The surface covered by the binder was made up mainly of β-strands and their adjoining loops, with exposed hydrophobic and aromatic side chains lying among charged ones. It belonged to a putative thymidylate synthase from an unclassified Synechococcus, or possibly to one domain of that protein, and the binder was an antibody Fv.

Target sequence: MLQREITLHQRSEAETLLMDFTRAQMTRHYWGEFAGSLQDLGLSAGPQLVATVEGDAVRTRLWIQPHHGTEAYLAEVERWGGRLRMRHCRGERDGVGLVHEDSCPDGWQRIHLN

Starting Fv sequence: VH: QVQLVQSGAEVKKPGASVKLSCKASGYDFNNQSFNWVRQAPGQGLEWIGRILAIFGLPSYAQKFQGRATLTADESTSTAYMELSSLRSEDTAVYFCARHVWGSFGKPKEYWGQGTLVTVSS VL: DIQMTQSPSSLSASVGDRVTITCRASQSISESLNWYQQKPGKAPKLLIYAASKLASGVPSRFSGSGSGTDFTLTISSLQPEDFATYYCQQSDREPQTFGQGTKVEIK

Backbone model:
Amino acid sequence: MLQREITLHQRSEAETLLMDFTRAQMTRHYWGEFAGSLQDLGLSAGPQLVATVEGDAVRTRLWIQPHHGTEAYLAEVERWGGRLRMRHCRGERDGVGLVHEDSCPDGWQRIHLN
Amino acid sequence: QVQLVQSGAEVKKPGASVKLSCKASGYDFNNQSFNWVRQAPGQGLEWIGRILAIFGLPSYAQKFQGRATLTADESTSTAYMELSSLRSEDTAVYFCARHVWGSFGKPKEYWGQGTLVTVSS
Amino acid sequence: DIQMTQSPSSLSASVGDRVTITCRASQSISESLNWYQQKPGKAPKLLIYAASKLASGVPSRFSGSGSGTDFTLTISSLQPEDFATYYCQQSDREPQTFGQGTKVEIK
């Protein structure tokens, strides 16, 4: 019971952070540049998640690893052909493959968040 | 200031393994990946892979999949690259690099000094 | 994997010359193109990121342009310290790949 509640809470927090990140980065890019950290976006992961931001001037990624379980999450925002593209991914943290153009890492699934 | 200091030169025989280290010094909250790039004598640059240090999440170019192992120790700010089943074609200078975004949107890249690995009979 | 082709493979130039190096990607990488300078025995140094943006501390005589598959690095007035090898690199997708390099030599 307690473990299941922790897992559901972590997943919900991760999904919320993915959405907040992509929204904030798209807004930030309107002013010309992606942010390099959650702190610069006014966001934080909370105590149940470990998160990091990586990227460059044309692409930014948020990686999330909840403290419990085996899942990991990715959000990406990139400038492609003068437009922004974004995706949210979920997968097993031990099965990370190469990061591809406009797709999730090999072995991960694209998720659609509202 | 962030600096990347790599381990010293190595001489190996074919079939051996080598493990290189790359220690970051200085405080750096931008948790960027450590990239490994090599350059054979007189040749261009070749990307080996990268690792997200905080998670230990590596990715590799196909050529190195199964032979290269990237690890990281965030507590000591040290990244490692191990390359197994060495061949003479693996003779190269191996660089580690770290990409850090600045608050003004200009990136900073830090490169180690390079480690020469020589594979010969 | 994306192939990156630089042209020319080498060139000779004099101090003060305008130098142009081109880079072509085998498929579109949008603006995910970096330019590096490397001198013998040294690590590469980032000059241009996102196709056209000048990296910190890089002189304004360096400029980059292009998007999609065709990119150009220009040095408006070559200086003695600019004799080096230049690499383009795509960071749009993994594996990241480099061009073969362009060696800029003194005439």
């Amino acid at each position: 019971m307690l473990q299941r509640e922790i897992t559901l809470h972590q997943r919900s927090e991760a999904e919320t952070l993915l959405m907040d990140f992509t929204r904030a980065q798209m807004t930030r890019h309107y002013w010309g540049e992606f942010a390099g950290s959650l702190q610069d976006l006014g966001l934080s992961a909370g105590p149940q998640l470990v998160a990091t931001v990586e990227g460059d001037a044309v692409r930014t990624r948020l990686w999330i690893q909840p403290h419990h379980g085996t899942e990991a999450y990715l959000a990406e925002v990139e400038r492609w052909g003068g437009r922004l593209r974004m995706r949210h991914c979920r997968g097993e943290r031990d099965g990370v493959g190469l990061v591809h153009e406009d797709s999730c890492p090999d072995g991960w699934q694209r998720i659609h968040l509202n | 200031q962030v600096q990347l200091v790599q381990s010293g030169a190595e001489v190996k025989k074919p079939g051996a393994s080598v493990k290189l280290s790359c220690k970051a010094s200085g405080y750096d909250f931008n948790n960027q990946s450590f990239n490994w790039v090599r350059q054979a004598p007189g040749q261009g640059l070749e990307w080996i892979g990268r690792i997200l240090a905080i998670f230990g999440l590596p990715s590799y170019a196909q050529k190195f999949q199964g032979r290269a192992t990237l690890t990281a120790d965030e507590s000591t700010s040290t990244a490692y690259m191990e390359l197994s089943s060495l061949r003479s074609e693996d003779t190269a200078v191996y660089f580690c690099a770290r990409h850090v975004w600045g608050s003004f949107g200009k990136p900073k890249e830090y490169w180690g000094q390079g480690t020469l690995v020589t594979v010969s009979s | 994997d994306i192939q990156m082709t630089q042209s020319p493979s080498s060139l000779s130039a004099s101090v003060g010359d305008r130098v142009t190096i081109t880079c072509r990607a085998s498929q579109s990488i949008s603006e995910s193109l970096n330019w590096y300078q490397q001198k013998p025995g040294k690590a590469p140094k980032l000059l241009i990121y996102a196709a056209s943006k000048l990296a910190s501390g890089v002189p304004s005589r360096f400029s980059g342009s292009g998007s999609g598959t065709d990119f150009t690095l220009t040095i408006s007035s070559l200086q003695p310290e600019d004799f080096a090898t230049y690499y383009c690199q795509q960071s749009d997708r993994e594996p990241q790949t480099f061009g073969q390099g362009t060696k800029v030599e003194i005439k």

All structures and effects described here were model predictions, and none was tested experimentally. Binder residues carry the prefix H: (heavy chain) or L: (light chain), target residues carry none, and numbering runs sequentially along each chain rather than following an antibody scheme. Each variant was built on and compared with the parent, the best design up to that point.

The first substitution, L:Y49R, replaced a framework tyrosine that rested against A57. Predicted binding moved downward, and the parent was kept. The arginine formed a salt bridge with D56 but gave up A57, while L:S28 lost W80 and L:S30 lost its hydrogen bond to the G81 backbone. The new ion pair apparently did not repay these losses.

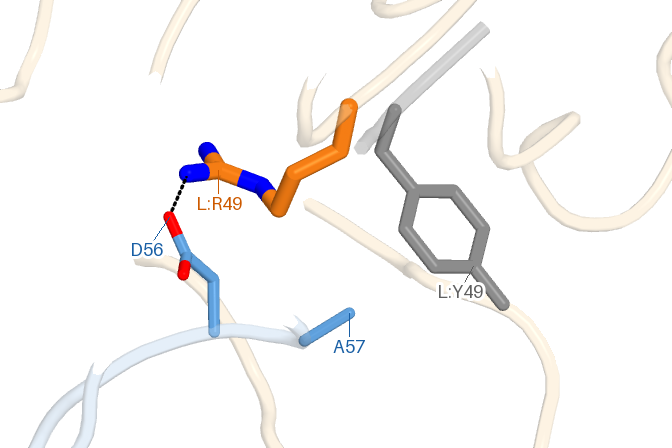
L:Y49R beside D56 and A57, with the old side chain in gray, the new one in orange and target residues in blue. These views use one predicted model apiece and draw its polar contacts as dashes; the text follows the consensus of the predictions, so the two can differ.

The next variant combined H:S33R, H:R50K and L:S32E. In the parent, H:S33 hydrogen-bonded to E54, H:R50 lay near the like-charged R61, and L:S32 grazed V58. The combination appeared to hurt predicted binding severely and was discarded. The Fv could no longer be placed reliably on the target, so there were no contacts to interpret, and no single substitution could be blamed.

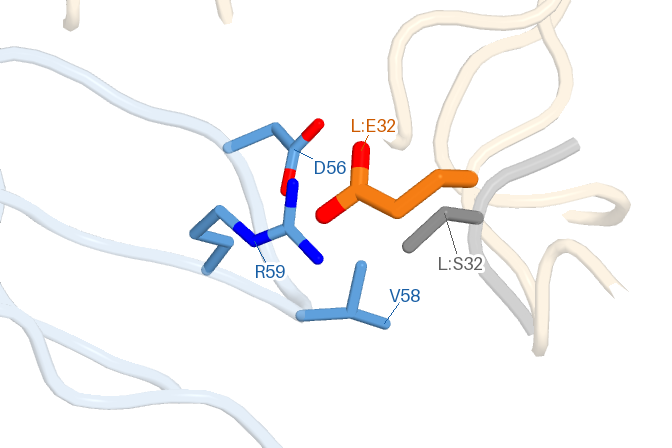
L:S32E with D56, V58 and R59.

H:Q32D altered a CDR-H1 glutamine that only brushed G36 and V53. Once it was introduced, the Fv was predicted to bind neither more tightly nor more weakly, and the parent stood. The aspartate made no persistent contact, suggesting that this position contributed little.

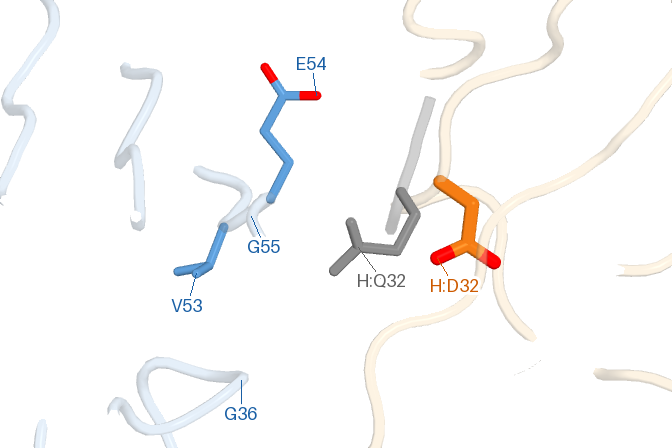
H:Q32D with G36, V53, E54 and G55.

H:F55L changed a CDR-H2 phenylalanine lying across V50, A51, T52, W63, I64 and Q65. Predicted binding showed no clear shift, and the variant was not adopted. Leucine retained V50, T52, W63 and Q65, and L:S32 gained a hydrogen bond to R59. A smaller aliphatic side chain seemed sufficient to cover this patch.

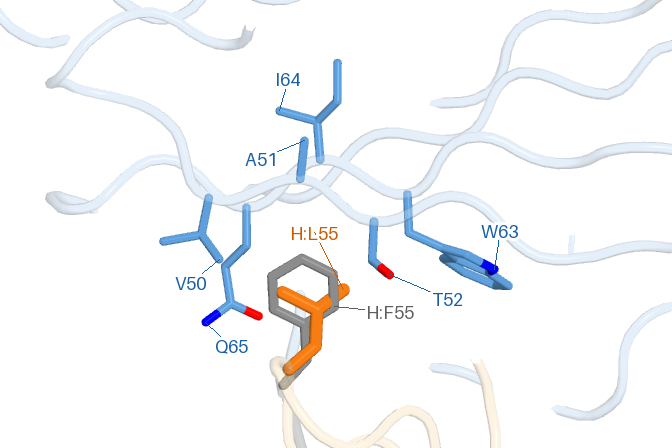
H:F55L with V50, A51, T52, W63, I64 and Q65.

In CDR-L3, L:R93K replaced an arginine that packed against E101 and formed a salt bridge with it. The exchange looked neutral for predicted binding and was set aside. Lysine kept the packing without the salt bridge, which implied that the ion pair was worth little.

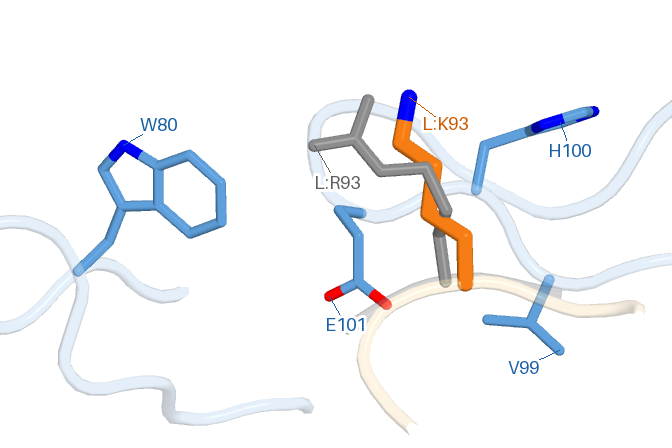
L:R93K with W80, V99, H100 and E101.

L:E94Y affected the neighbouring glutamate, which lay against L98 and V99 and hydrogen-bonded to the V99 backbone. With tyrosine in place, the Fv became a weaker predicted binder, and the parent remained. Only the packing on V99 survived at this position, and L:S28, L:S30 and L:S91 lost interactions with W80, G81 and R59, respectively. The bulky ring may have displaced the light chain more widely.

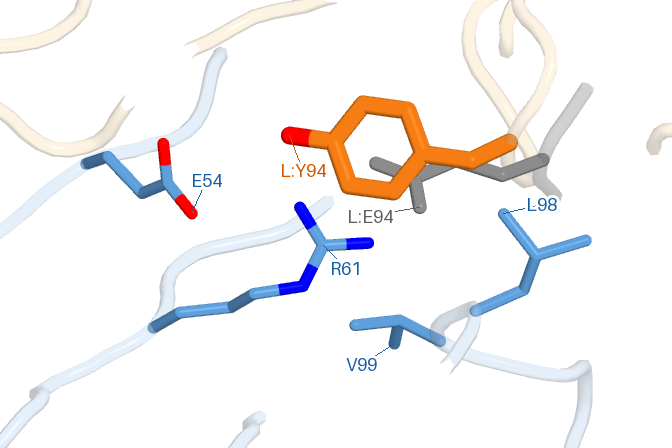
L:E94Y with E54, R61, L98 and V99.

H:F104L shortened a CDR-H3 side chain in marginal contact with E33. Predicted binding moved in neither direction, so the parent was retained. Leucine touched E33 just as lightly, as would be expected at the rim of an interface.

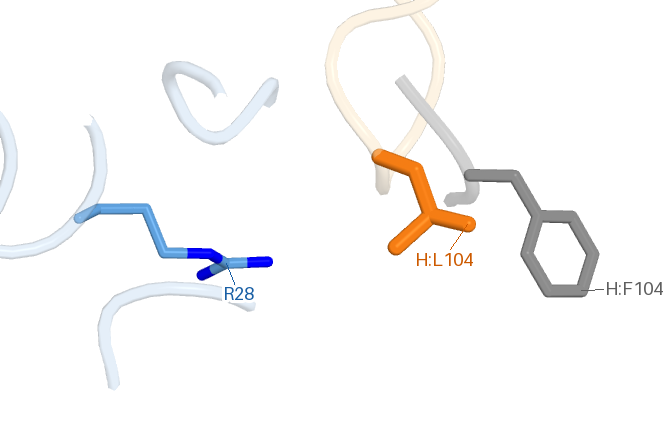
H:F104L with R28.

H:F55H returned to the phenylalanine on the patch around V50 and W63. It seemed to leave predicted binding unchanged and was not taken forward. Histidine preserved most of the packing and hydrogen-bonded to T52, while H:I54 lost its contact with T52 and L:S32 bonded to R59. The site evidently tolerated a polar ring without rewarding it.

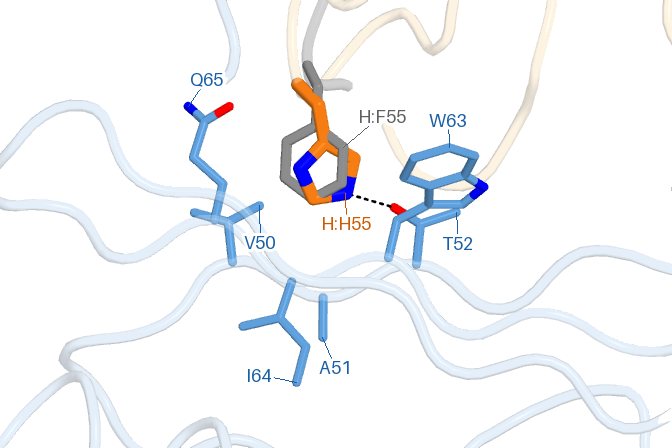
H:F55H with V50, A51, T52, W63, I64 and Q65.

H:F55L was then combined with L:D92S and L:E94Q. Besides the phenylalanine on the W63 patch, this removed the glutamate bonded to V99 and an aspartate that packed on W80 and bound R59 through its backbone and a salt bridge, but lay near the like-charged E78. Once these substitutions were introduced, the Fv became a tighter predicted binder, and this variant became the parent. H:L55 packed as it had when introduced alone, L:S92 held R59 by backbone and side-chain hydrogen bonds, and L:Q94 retained only the packing on L98. Because H:F55L alone had been neutral, the gain probably involved the light chain, perhaps through relief of repulsion from E78, although neither light-chain substitution was isolated.

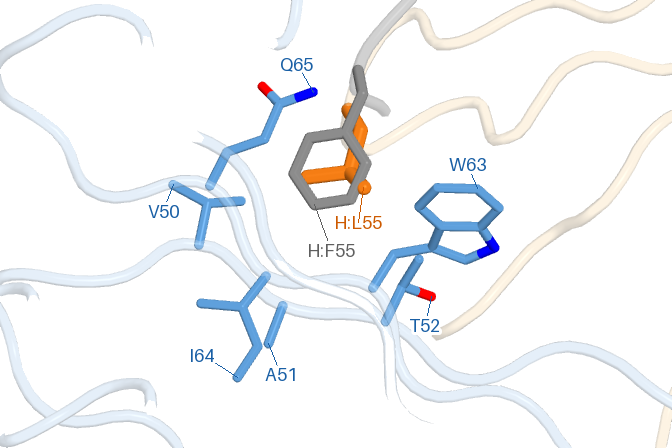
H:F55L with V50, A51, T52, W63, I64 and Q65.

H:W101F replaced a CDR-H3 tryptophan that contacted G36, D56 and A57 in the new parent. The predicted direction of binding was upward, and the substitution was carried forward. Phenylalanine kept G36 and D56 and exchanged A57 for E54, G55 and T60. H:H99 traded a hydrogen bond to the G55 backbone for packing on D56, and L:S28 lost W80. The smaller ring probably settled more closely against this glycine-containing surface.

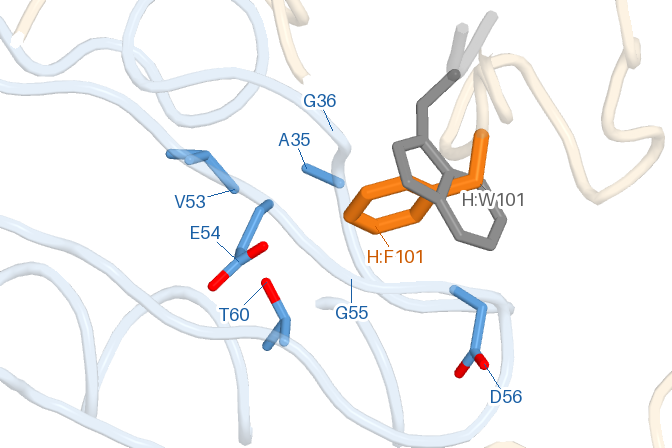
H:W101F with A35, G36, E54, G55, D56 and T60.

A further variant joined H:L52Q, H:I54N and H:G105Y. H:L52 had packed on T52, E54 and W63, whereas H:I54 only skimmed V50 and T52, and H:G105 barely reached E33. Together they appeared to impair predicted binding and were dropped. H:Q52 kept only T52, H:N54 hydrogen-bonded to T52 and the A51 backbone, and H:Y105 found no stable partner. Reduced hydrophobic cover of W63, uncompensated by new polar contacts, was a plausible cause, but the substitutions were not tested separately.

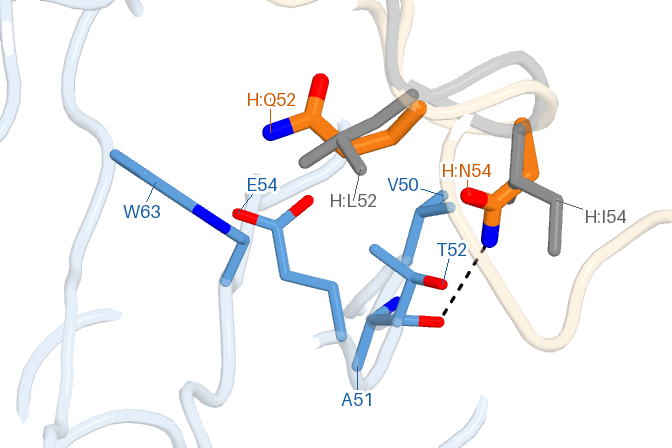
H:L52Q and H:I54N with V50, A51, T52, E54 and W63.

L:R93S removed an arginine that, in this parent, formed a salt bridge with E78, packed on E101 and bonded to its backbone, but also approached R59 and R85. With serine there, the Fv was predicted to bind more tightly, and the variant became the parent. Serine kept the E101 interactions and both packed on and hydrogen-bonded to H100. L:Q94 gained hydrogen bonds to V99 and H100, although L:S92 lost its backbone bond to R59. A short, neutral residue probably relieved repulsion and let the loops draw together, which the long, still positive lysine would not have done.

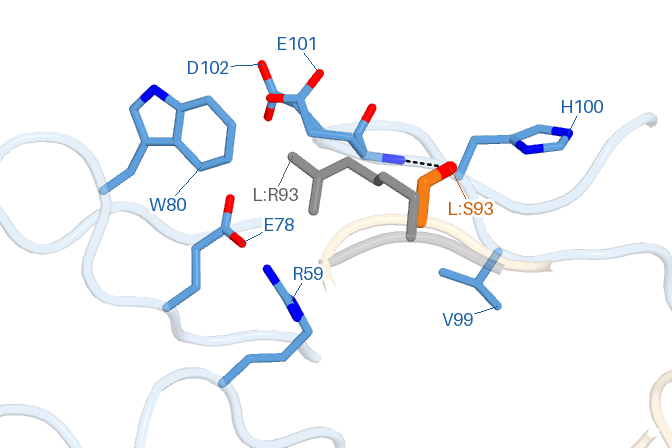
L:R93S with R59, E78, V99, H100 and E101.

H:S59V changed a CDR-H2 serine in glancing contact with G97 and L98. Predicted binding neither rose nor fell appreciably, and the parent stood. Both the valine and H:W47 now packed on L98, but this added hydrophobic contact brought no evident benefit.

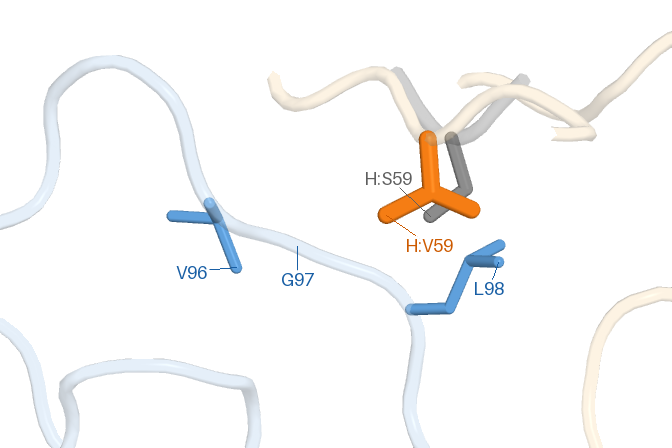
H:S59V with V96, G97 and L98.

L:S28Y, L:S30N and L:S93T were introduced together. L:S28 and L:S30 both lay on W80, the latter also bonding to the G81 backbone, while L:S93 engaged H100 and E101. The set seemed to weaken predicted binding and was not kept. L:Y28 and L:N30 still packed on W80, and the asparagine bonded to E78 and the R79 backbone instead of G81. L:T93 retained only the bond to the E101 backbone, and L:Q94 also let go of H100. Losing H100 may have mattered, though the individual effects could not be separated.

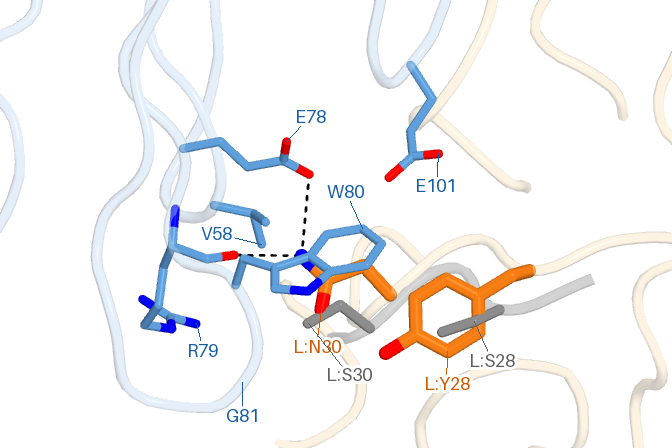
L:S30N and L:S28Y with E78, R79, W80 and G81.

L:S30D altered only the serine that touched W80 and bonded to the G81 backbone. Once it was made, the Fv was no tighter and no weaker in the prediction, and the parent was retained. Aspartate reproduced both interactions, so its charge appeared to be tolerated without being used.

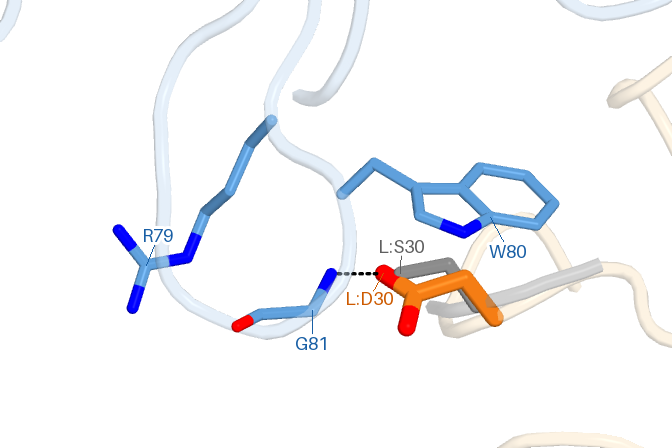
L:S30D with R79, W80 and G81.

H:G102Y replaced a CDR-H3 glycine whose backbone hydrogen-bonded to R28. Predicted binding declined, and the variant was discarded. The tyrosine made no lasting contact, and the bond to R28 disappeared. H:F101 shifted from E54 and T60 towards F34 and A57, and H:L52 lost T52. Glycine probably permitted a loop conformation that seated the adjacent ring well.

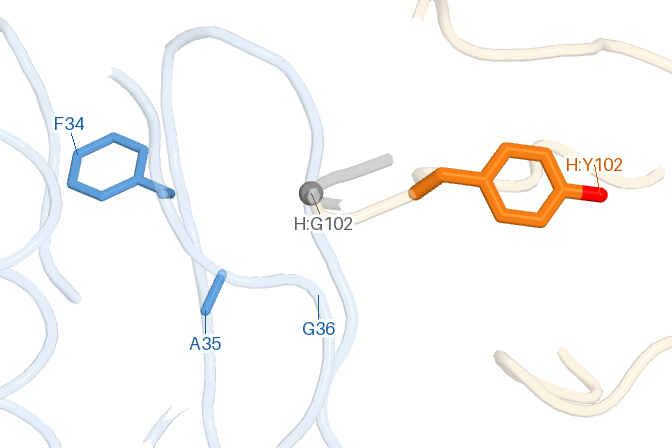
H:G102Y with F34, A35 and G36.

L:S32R replaced a CDR-L1 serine that hydrogen-bonded to R59 in this parent. It appeared to hurt predicted binding greatly, and the parent was kept. The arginine packed on E78 and W80, formed a salt bridge with E78 and bonded to the R79 backbone, but it lay close to R59 and R85. Across the interface, H:L52, H:H99 and H:F101 lost contacts with T52, D56 and E54, respectively. Repulsion and bulk probably disturbed the whole pose. The earlier variant containing L:S32E was consistent with this site disfavouring long, charged residues, though it carried other substitutions.

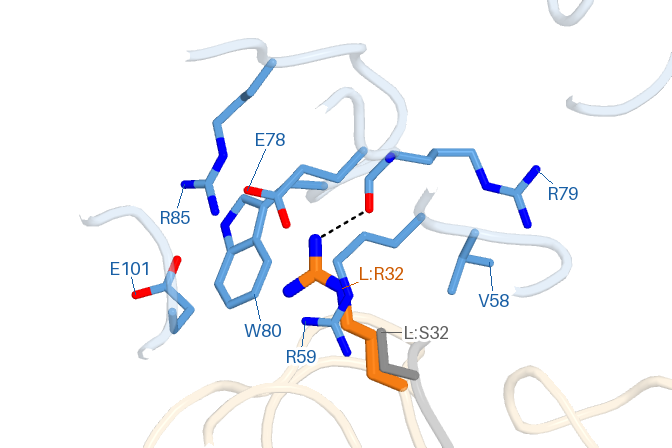
L:S32R with R59, E78, R79, W80 and R85.

The best design overall thus carried H:F55L, H:W101F, L:D92S, L:R93S and L:E94Q. It was predicted to bind far better than the starting Fv, with a confidently modelled interface.

Final Fv sequence: VH: QVQLVQSGAEVKKPGASVKLSCKASGYDFNNQSFNWVRQAPGQGLEWIGRILAILGLPSYAQKFQGRATLTADESTSTAYMELSSLRSEDTAVYFCARHVFGSFGKPKEYWGQGTLVTVSS VL: DIQMTQSPSSLSASVGDRVTITCRASQSISESLNWYQQKPGKAPKLLIYAASKLASGVPSRFSGSGSGTDFTLTISSLQPEDFATYYCQQSSSQPQTFGQGTKVEIK

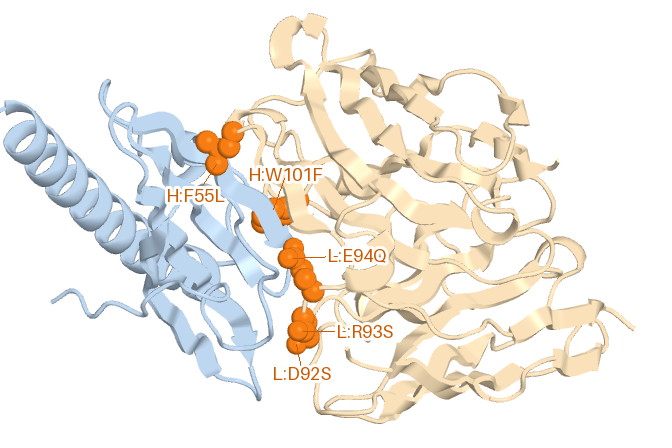
The whole final complex, with the target in pale blue, the binder in pale orange and the side chains that differ from the start as orange spheres.

Taken together, the predictions favoured hydrophobic cover of the strands around V50, T52 and W63, supplied by leucines at H:52, H:55 and H:57, with phenylalanine or histidine serving equally at H:55. Against G36, E54 to D56 and T60 they preferred phenylalanine to tryptophan at H:101, followed by a glycine whose backbone could reach R28. On the light chain they favoured small, neutral hydrogen-bonding residues facing the mixed charges of R59, E78 and R85 and the loop from L98 to E101: serines at L:32 and L:93 and, with less certainty, serine at L:92 and glutamine at L:94. Tyrosine at L:49 was preferred to arginine beside A57, and the best design kept salt bridges from H:R50 to E54, L:E31 to R79 and L:K53 to E33. The substitutions tried at H:32, H:59, H:104 and, singly, L:30 made little difference. The predictions argued against long positive side chains near R59 and R85, bulky rings at H:102 or L:94, and new salt bridges gained at the expense of existing packing.